# An antibody Fv and its interface with a bacterial DUF2203 protein

Our starting design is an antibody Fv that lays its heavy-chain CDR3 across helices, a strand and a loop of a bacterial DUF2203 family protein.

Here is the target: MSDFQEKKYSIKEAEALIPGLKKDFEEIVELKKKLDDIGFDIVYGTFREGCSPNGTGSLPQDFLDFCGIIENNFHKVGILLRSLDEGIVDFPAKRGKDDVFITWIYPESKINYWYFPEEGYQEKKSIVDF

And here is the starting design: VH: EVQLVQSGAEVKKPGSSVKVSCKASGYLFTVFSINWVRQAPGQGLEWMGEIDPYSDETFYAQKFQGRVTITADKSTSTAYMELSSLRSEDTAVYYCARAFIFVIELSALSYWGQGTTVTVSS VL: DIQMTQSPSSLSASVGDRVTITCRISENVDDFLAWYQQKPGKAPKLLIYAADKLADGVPSRFSGSGSGTDFTLTISSLQPEDFATYYCQHNSKFPYTFGQGTKLEIK

The two are predicted to dock like this:
Amino acid sequence: MSDFQEKKYSIKEAEALIPGLKKDFEEIVELKKKLDDIGFDIVYGTFREGCSPNGTGSLPQDFLDFCGIIENNFHKVGILLRSLDEGIVDFPAKRGKDDVFITWIYPESKINYWYFPEEGYQEKKSIVDF
Amino acid sequence: EVQLVQSGAEVKKPGSSVKVSCKASGYLFTVFSINWVRQAPGQGLEWMGEIDPYSDETFYAQKFQGRVTITADKSTSTAYMELSSLRSEDTAVYYCARAFIFVIELSALSYWGQGTTVTVSS
Amino acid sequence: DIQMTQSPSSLSASVGDRVTITCRISENVDDFLAWYQQKPGKAPKLLIYAADKLADGVPSRFSGSGSGTDFTLTISSLQPEDFATYYCQHNSKFPYTFGQGTKLEIK
């Protein structure tokens, strides 16, 4: 809610961020692979049963790095990381007076979609109609 | 090991307040929101509100707006829920639960505290 | 507030049965829907997140499907330990409301 209200992006502003977001997203996915390999579950924020190297020790550095990238490069700047699996990133934007999302889908080079939040992502529209 | 340990049962009189604690351990306190959910006897789950411990931003269900205050203490990894002007219908088990806050796809309530029974009776 | 309606409110079934519980939602929540299991006297336990993703440690007989406004939890072969109440919850926007629950009883 607050991120949607606080920062609105133009298509041009969002597209300018894409090269950096591509790099960040690729790092996030690589960190997720490393965490999966050692049995660390991001949803629970803990090791799966039998996988913890020391039982109750420190959280993996890869998890701290994963959280740090998302916080600093997405959350703090009002960008919504919607799905890791599908590579969906939303930017709060305006279409005339309407609050909308414009959507980047990894690894595309441009913003190709927008949608009304109340209609949902599956009702996304071509940016040509923006 | 992730744990959410809640404070003990409370018996309260109508018109008073209750403050329930939820001590978190085994994870990064600031990367998970703390949600409060209650359940009256024989009833379903009712979401009350949440706090993002990084920003201290809170959101409350309209039903509780003005009576509930949710806070977090980062130094002790503890969240608190205070409910004021208690009535008999506030008798319930109160749960804290956490969700990963950074990716919407991953933001389900993954761990729950053991629950705190609050009984409001004259 | 987004309204959540589960069907059925209760049902009885035998061990080995296939069980289906639905959750209908007043607004589009995309795939931001979770399912929880709660046994008497216990805290709820996460089963499914993001509509169809199985939480860690949950048996593969549980599955979720759907998107938008219509969601389904399926237990492919009911076991005695599946006697519980099941809740859906969306996390699309505040408030994160729950369905009213479905009580599953074993015949």

H: and L: mark the binder's heavy and light chains, and unprefixed residues are the target's. Numbering runs sequentially along each chain. Every structure and outcome we discuss comes from computation, with nothing measured at the bench.

H:Phe100 and H:Phe102 rest on the helical surface around Cys67. Next to them, H:Ile104 and H:Glu105 pair their backbones with the strand at Leu81 and Arg82. Both chains surround the loop carrying Val43 and Tyr44, and CDR-L1 reaches another loop around Tyr121. We build each candidate on the best design so far, the template, and compare it with that template.

## The rim and the Tyr44 loop

We begin with leucine in place of H:Tyr54, arginine in place of H:Ile104 and glycine in place of L:Ala55. The original residues lie against Glu71, Arg82 and Tyr44, respectively. The modelled interaction is essentially unchanged, so we keep the template. Leucine and glycine only graze the target, while arginine preserves the backbone bond to Leu81, which suggests that this strand position accepts more than one side chain.

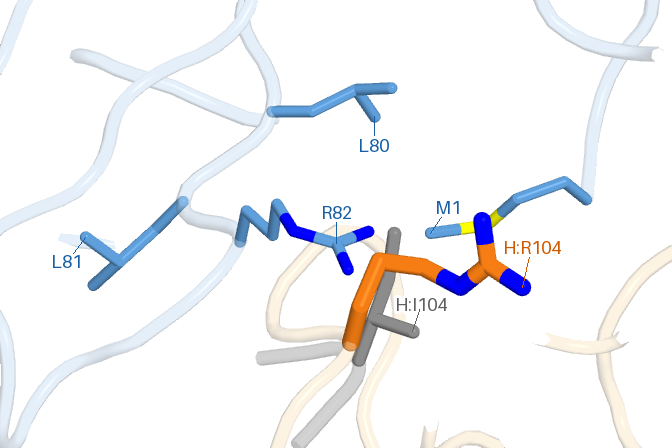
Arginine in place of H:Ile104 beside Leu80, Leu81 and Arg82, with the old side chain gray, the new one orange and target residues blue. These views use one predicted model apiece and draw its polar contacts as dashes; some don't hold up in repeat predictions, and the text doesn't count them.

Now take threonine in place of H:Leu28, which touches Leu59; isoleucine in place of H:Val31, on Phe63 and Cys67; and serine in place of L:Ala55, on Tyr44. Here the modelled interaction gets weaker. Isoleucine keeps valine's partners and serine hydrogen-bonds to Tyr44, but threonine scarcely reaches Leu59, and L:Asn28 lets go of Glu119. Those losses may outweigh the new bond.

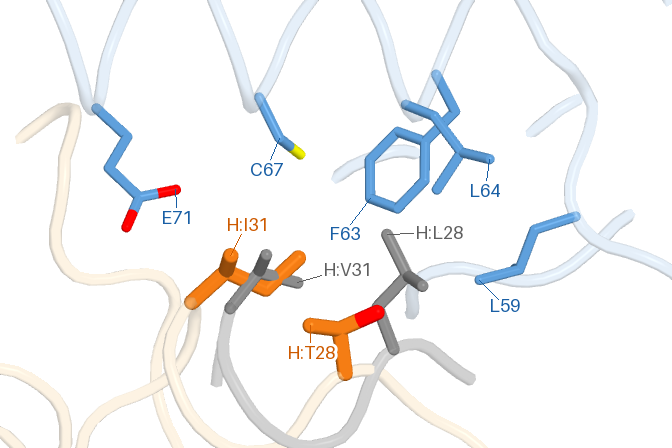
Isoleucine in place of H:Val31 and threonine in place of H:Leu28, with Leu59, Phe63 and Cys67.

Our next candidate has tyrosine in place of H:Arg98, histidine in place of H:Ile101 and methionine in place of H:Glu105. The arginine bonds to Tyr44's backbone, the isoleucine brushes His75, and the glutamate hydrogen-bonds with Arg82, Ser83 and Leu84. We get a far weaker modelled interaction. No reliable pose emerges, so contacts cannot tell us why, though methionine cannot reproduce glutamate's side-chain hydrogen bonds.

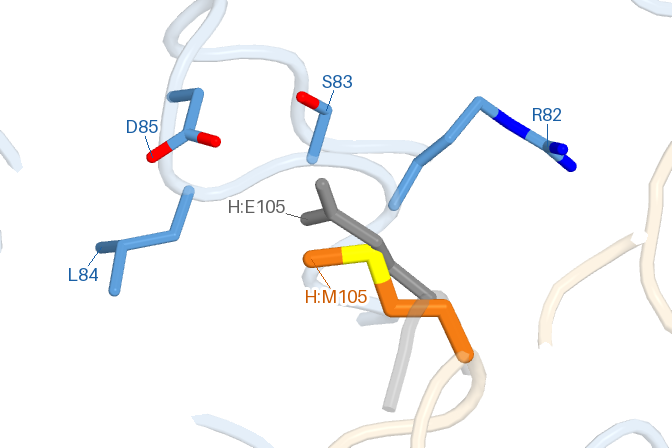
Methionine in place of H:Glu105, with Arg82, Ser83, Leu84 and Asp85.

Consider glutamine in place of H:Leu28, isoleucine in place of H:Val31 and aspartate in place of H:Tyr111. The leucine and valine cover Leu59, Phe63 and Cys67, and the tyrosine leans on Tyr44. This combination weakens the modelled interaction. Glutamine and aspartate make only glancing contact, and H:Phe100 loses Ile42 and Phe63. Polar side chains are probably a poor trade on these largely nonpolar patches.

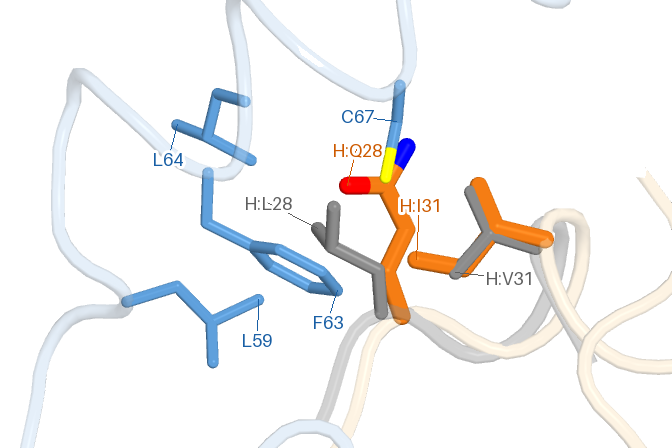
Glutamine in place of H:Leu28 and isoleucine in place of H:Val31, near Leu59, Phe63, Leu64 and Cys67.

Next comes asparagine in place of H:Gly26, which has no lasting contact, with leucine in place of H:Arg98, the partner of Tyr44's backbone. The modelled interaction holds about level, and the template stays. Leucine loses the hydrogen bond and the pose shifts, with H:Glu1 now bonding to Gly57 and H:Thr30 to Glu71. These gains may offset the losses.

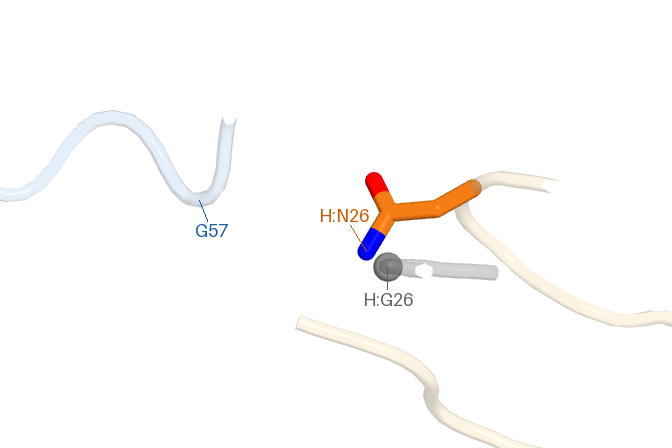
Asparagine in place of H:Gly26, beside Gly57.

## CDR-H3 and the helical surface

This candidate puts arginine in place of H:Phe100, glycine in place of H:Glu105 and glutamate in place of L:Asp56. The phenylalanine nestles among Ile42, Phe63, Phe66 and Cys67; H:Glu105 holds the strand; and the aspartate touches Tyr44 and Arg48, close to Asp41. The modelled interaction becomes much weaker, with no dependable pose to inspect. Plausible causes are a charge in a hydrophobic pocket and a flexible glycine where the backbone must pair.

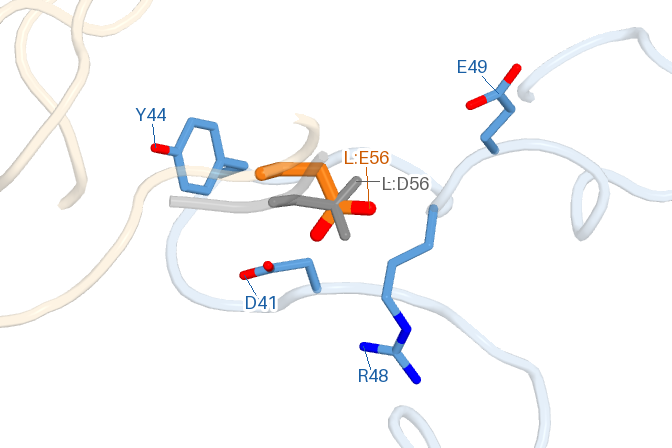
Glutamate in place of L:Asp56, with Asp41, Tyr44, Arg48 and Glu49.

What about aspartate in place of H:Ser55 and leucine in place of H:Phe102? The serine has no regular partner, while the ring lies on Cys67, Ile70, Glu71 and His75. The modelled interaction becomes much stronger, and both edits enter the template. Leucine keeps the ring's partners, H:Val103 gains Leu84 and H:Leu106 gains Ile42, although H:Tyr54 leaves Glu71. Since the aspartate stays off the target, the likelier explanation is that a smaller hydrophobic residue lets the loop settle, but neither edit is tested alone.

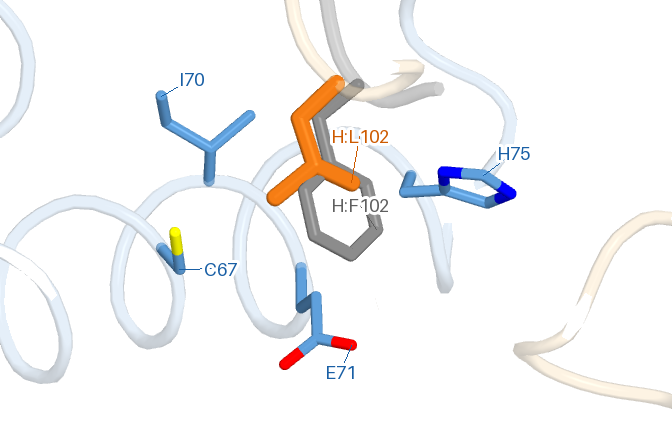
Leucine in place of H:Phe102, with Cys67, Ile70, Glu71 and His75.

From there we try glycine in place of each of H:Leu102, H:Glu105 and H:Ser107. The first sits on the helical surface, the second on the strand, and the third makes no consistent contact. The result is a far weaker modelled interaction and an uncertain pose. Stripping these side chains presumably removes packing and hydrogen bonds while making the loop floppier.

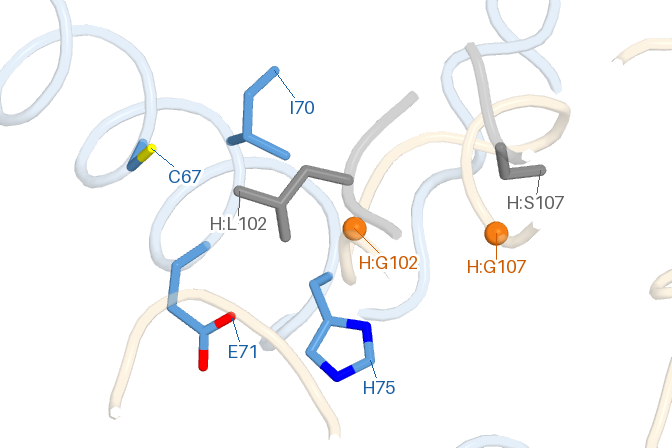
Glycine in place of H:Leu102 and H:Ser107, with Cys67, Ile70, Glu71 and His75.

Now we have threonine in place of H:Tyr54, currently on Lys76, and tyrosine in place of H:Ser110, which bonds to Val43's backbone and touches Tyr44. The modelled interaction weakens. Threonine hardly meets the target. The new tyrosine contacts Val43 and Tyr44 without the hydrogen bond, and H:Phe100 loses Ile42, Phe63 and Cys67, so the extra bulk may lever the loop away.

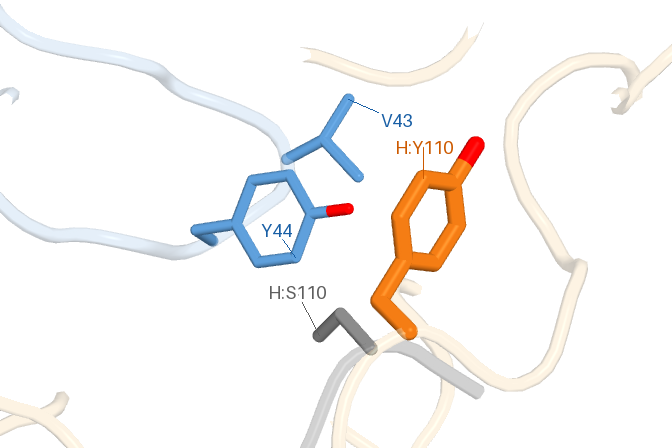
Tyrosine in place of H:Ser110, beside Val43 and Tyr44.

Suppose we put tryptophan in place of H:Phe100, leucine in place of H:Ile101 and phenylalanine in place of H:Ile104. The old residues respectively occupy the hydrophobic pocket, skim His75 and lie along Leu80 and Arg82. The modelled interaction comes out much weaker. Locally things look fine: tryptophan bonds to Ile42's backbone, leucine meets His75 and the strand pairing survives. But H:Leu102 loses Cys67, H:Leu106 loses Val43 and L:Ala55 loses Tyr44. Larger rings may displace their neighbours, though the contacts hardly explain so large a drop.

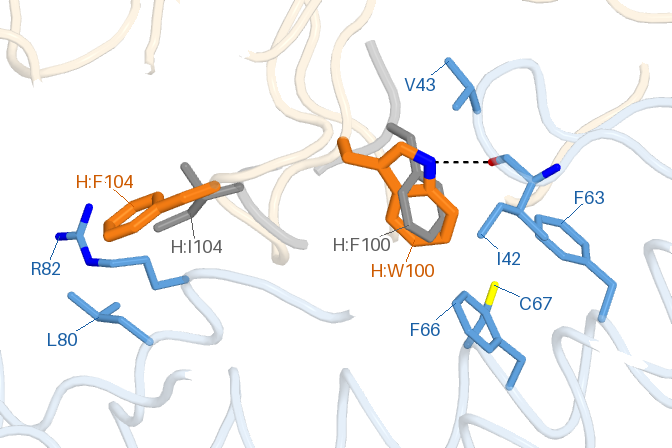
Tryptophan in place of H:Phe100 and phenylalanine in place of H:Ile104, with Ile42, Phe63, Phe66, Cys67, Leu80 and Arg82.

Another candidate combines threonine in place of H:Val31, on Cys67; tyrosine in place of H:Phe59, which has no stable contact; and phenylalanine in place of L:Tyr49, on Val43. A weaker modelled interaction follows. The edited positions keep their contacts, while H:Leu106 loses Ile42 and H:Tyr54 regains Glu71. The cause is unclear, although threonine's hydroxyl may suit the Cys67 patch poorly.

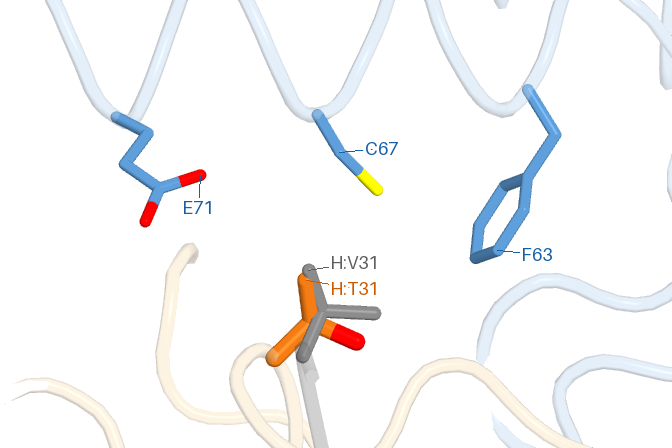
Threonine in place of H:Val31, near Phe63, Cys67 and Glu71.

## The strand and the neighbouring pocket

We turn to isoleucine in place of H:Val103, arginine in place of H:Ile104 and asparagine in place of L:Asp31. The valine touches Leu81 and Leu84, H:Ile104 follows the strand, and the aspartate brushes Gln122. The modelled interaction gets stronger, and we carry all three edits forward. H:Ile103 additionally reaches Phe66 and Ile70, arginine retains the backbone pairing, and L:Asp30 forms a salt bridge with Arg82. Better hydrophobic filling by isoleucine is a reasonable guess, since the same arginine appears in our first candidate without a net gain.

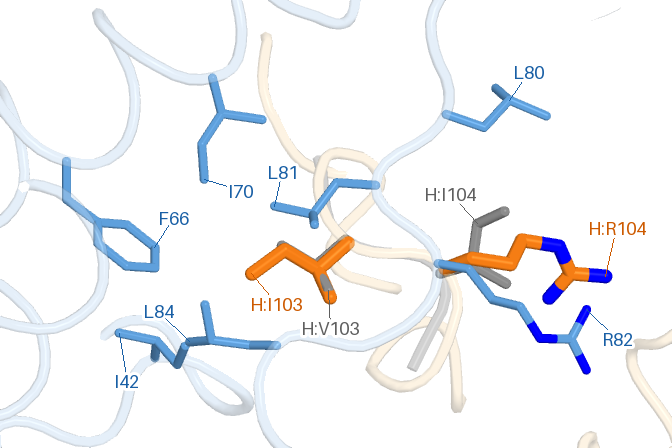
Isoleucine in place of H:Val103 and arginine in place of H:Ile104, with Phe66, Ile70, Leu81, Arg82 and Leu84.

Then come histidine in place of H:Arg98, glutamate in place of H:Phe100 and serine in place of L:Asn28. In this template, the arginine bonds to Tyr44's backbone, the phenylalanine meets Phe63, Phe66 and Cys67, and the asparagine grazes the Glu119 loop. These edits leave the modelled interaction weaker. Histidine keeps the Tyr44 bond and serine gains one to Glu119's backbone, but glutamate abandons the helix. Trading an aromatic ring for a charge is the likeliest cost.

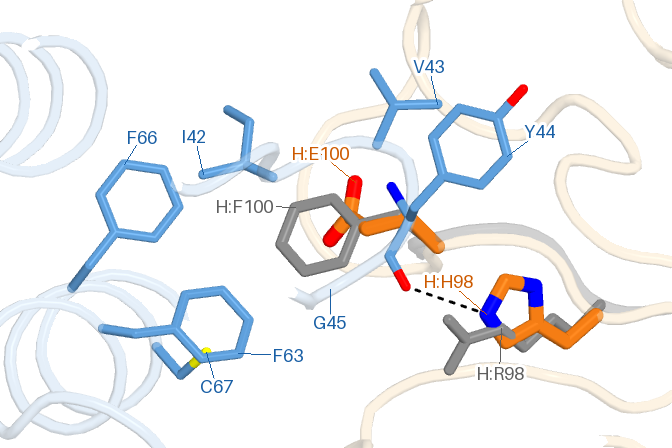
Glutamate in place of H:Phe100 and histidine in place of H:Arg98, with Ile42, Val43, Tyr44, Phe63, Phe66 and Cys67.

## The light chain and the polar contacts

Here we put aspartate in place of L:Tyr49, arginine in place of L:Asp56 and tyrosine in place of L:Ser92. L:Tyr49 rests on Val43, and L:Ser92 has no settled partner. L:Asp56 touches Tyr44 and forms a salt bridge with Arg48, but sits near the like charge of Asp41. The modelled interaction strengthens, making this our template. L:Arg56 forms a salt bridge with Asp41 and hydrogen-bonds to Thr46 and Phe47, while L:Tyr92 bonds to Pro117's backbone. L:Asp49 leaves the target, and H:Phe100 exchanges Phe63 and Phe66 for Val43. Turning repulsion into attraction probably helps, though we cannot separate the three edits.

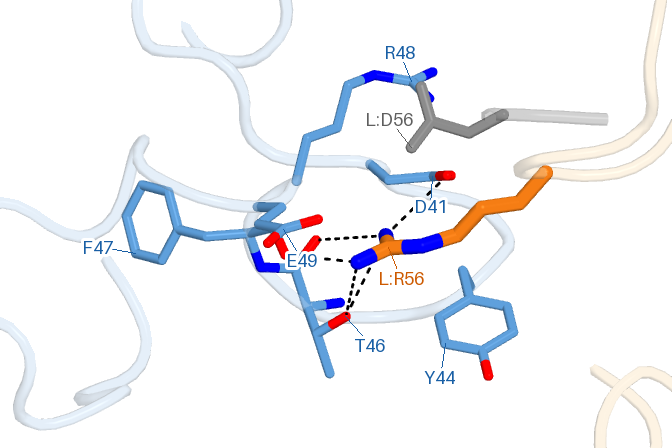
Arginine in place of L:Asp56, with Asp41, Tyr44, Thr46, Phe47 and Arg48.

Take asparagine in place of H:Tyr54, now on His75 and Lys76, with glutamine in place of L:Phe32, which lies against Arg82. We see no appreciable change in the modelled interaction and retain the template. Asparagine only skims Glu71. Glutamine hydrogen-bonds to Arg82 as L:Asp30 loses its salt bridge there, perhaps an even exchange.

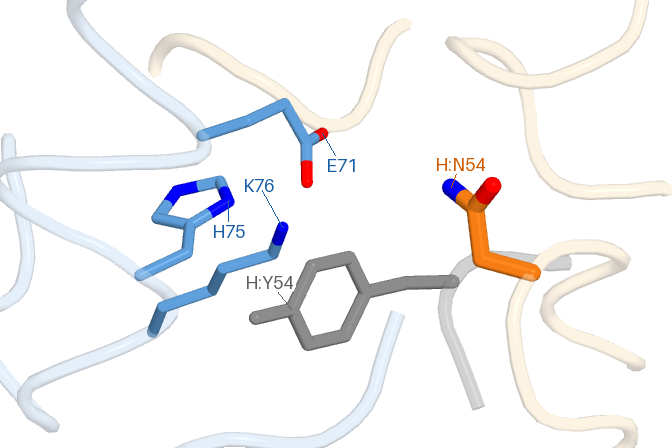
Asparagine in place of H:Tyr54, near Glu71, His75 and Lys76.

Now consider valine in place of H:Glu57, which just reaches Ser2, and glutamine in place of H:Glu105, which bonds to Arg82 and Ser83. With this pair, the modelled interaction is weaker. Valine finds no lasting contact, and glutamine keeps the backbone pairing with Arg82 but loses Ser83. That suggests the carboxylate matters as a hydrogen-bond acceptor.

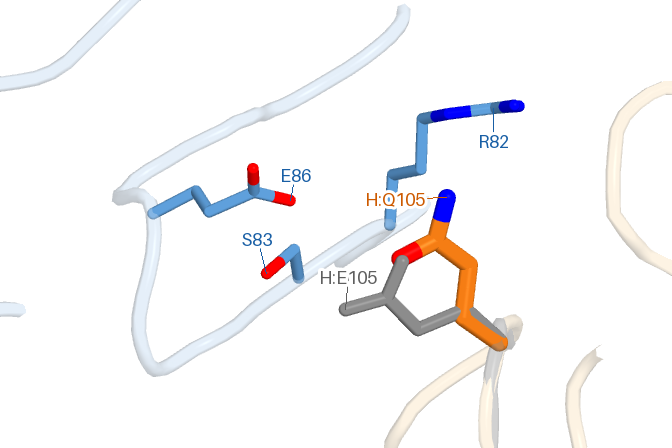
Glutamine in place of H:Glu105, with Arg82, Ser83 and Glu86.

## The interface as a whole

Our best design carries H:Asp55, H:Leu102, H:Ile103, H:Arg104, L:Asn31, L:Asp49, L:Arg56 and L:Tyr92. Its modelled interaction is far stronger than the starting design's, and its interface is predicted with confidence.

Its sequence is: VH: EVQLVQSGAEVKKPGSSVKVSCKASGYLFTVFSINWVRQAPGQGLEWMGEIDPYDDETFYAQKFQGRVTITADKSTSTAYMELSSLRSEDTAVYYCARAFILIRELSALSYWGQGTTVTVSS VL: DIQMTQSPSSLSASVGDRVTITCRISENVDNFLAWYQQKPGKAPKLLIDAADKLARGVPSRFSGSGSGTDFTLTISSLQPEDFATYYCQHNYKFPYTFGQGTKLEIK

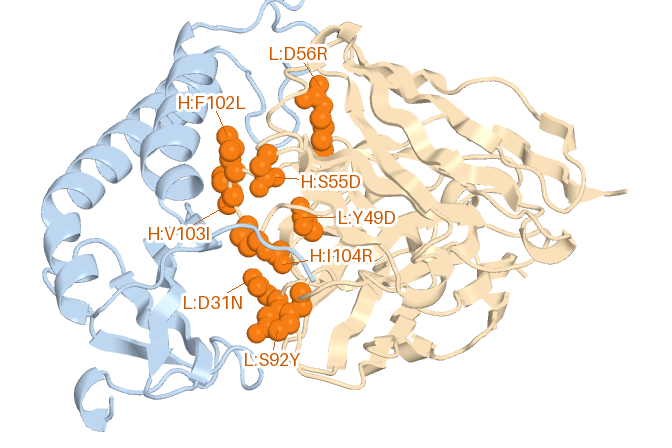
The whole final complex, with the target pale blue, the binder pale orange and side chains that differ from the start as orange spheres.

So what does this target want? Bearing in mind that the edits come in groups, the predictions favor a CDR-H3 that combines hydrophobic packing with strand pairing. That means phenylalanine at H:100, leucine at H:102 against Cys67 and Ile70, and isoleucine at H:103 against Leu84. H:104 pairs through its backbone and accepts isoleucine or arginine, while H:105 does best as glutamate, holding Ser83.

Around that core, they favor arginine at L:56 facing Asp41, tyrosine at L:92 reaching Pro117, and retaining L:Asp30 by Arg82, the nonpolar H:Leu28 and H:Val31, and the small H:Ser110. H:54 appears more forgiving. They disfavor candidates with charge or extra bulk at H:100, a large ring at H:110, glycines in the contacting stretch of CDR-H3, or the loss of H:Glu105.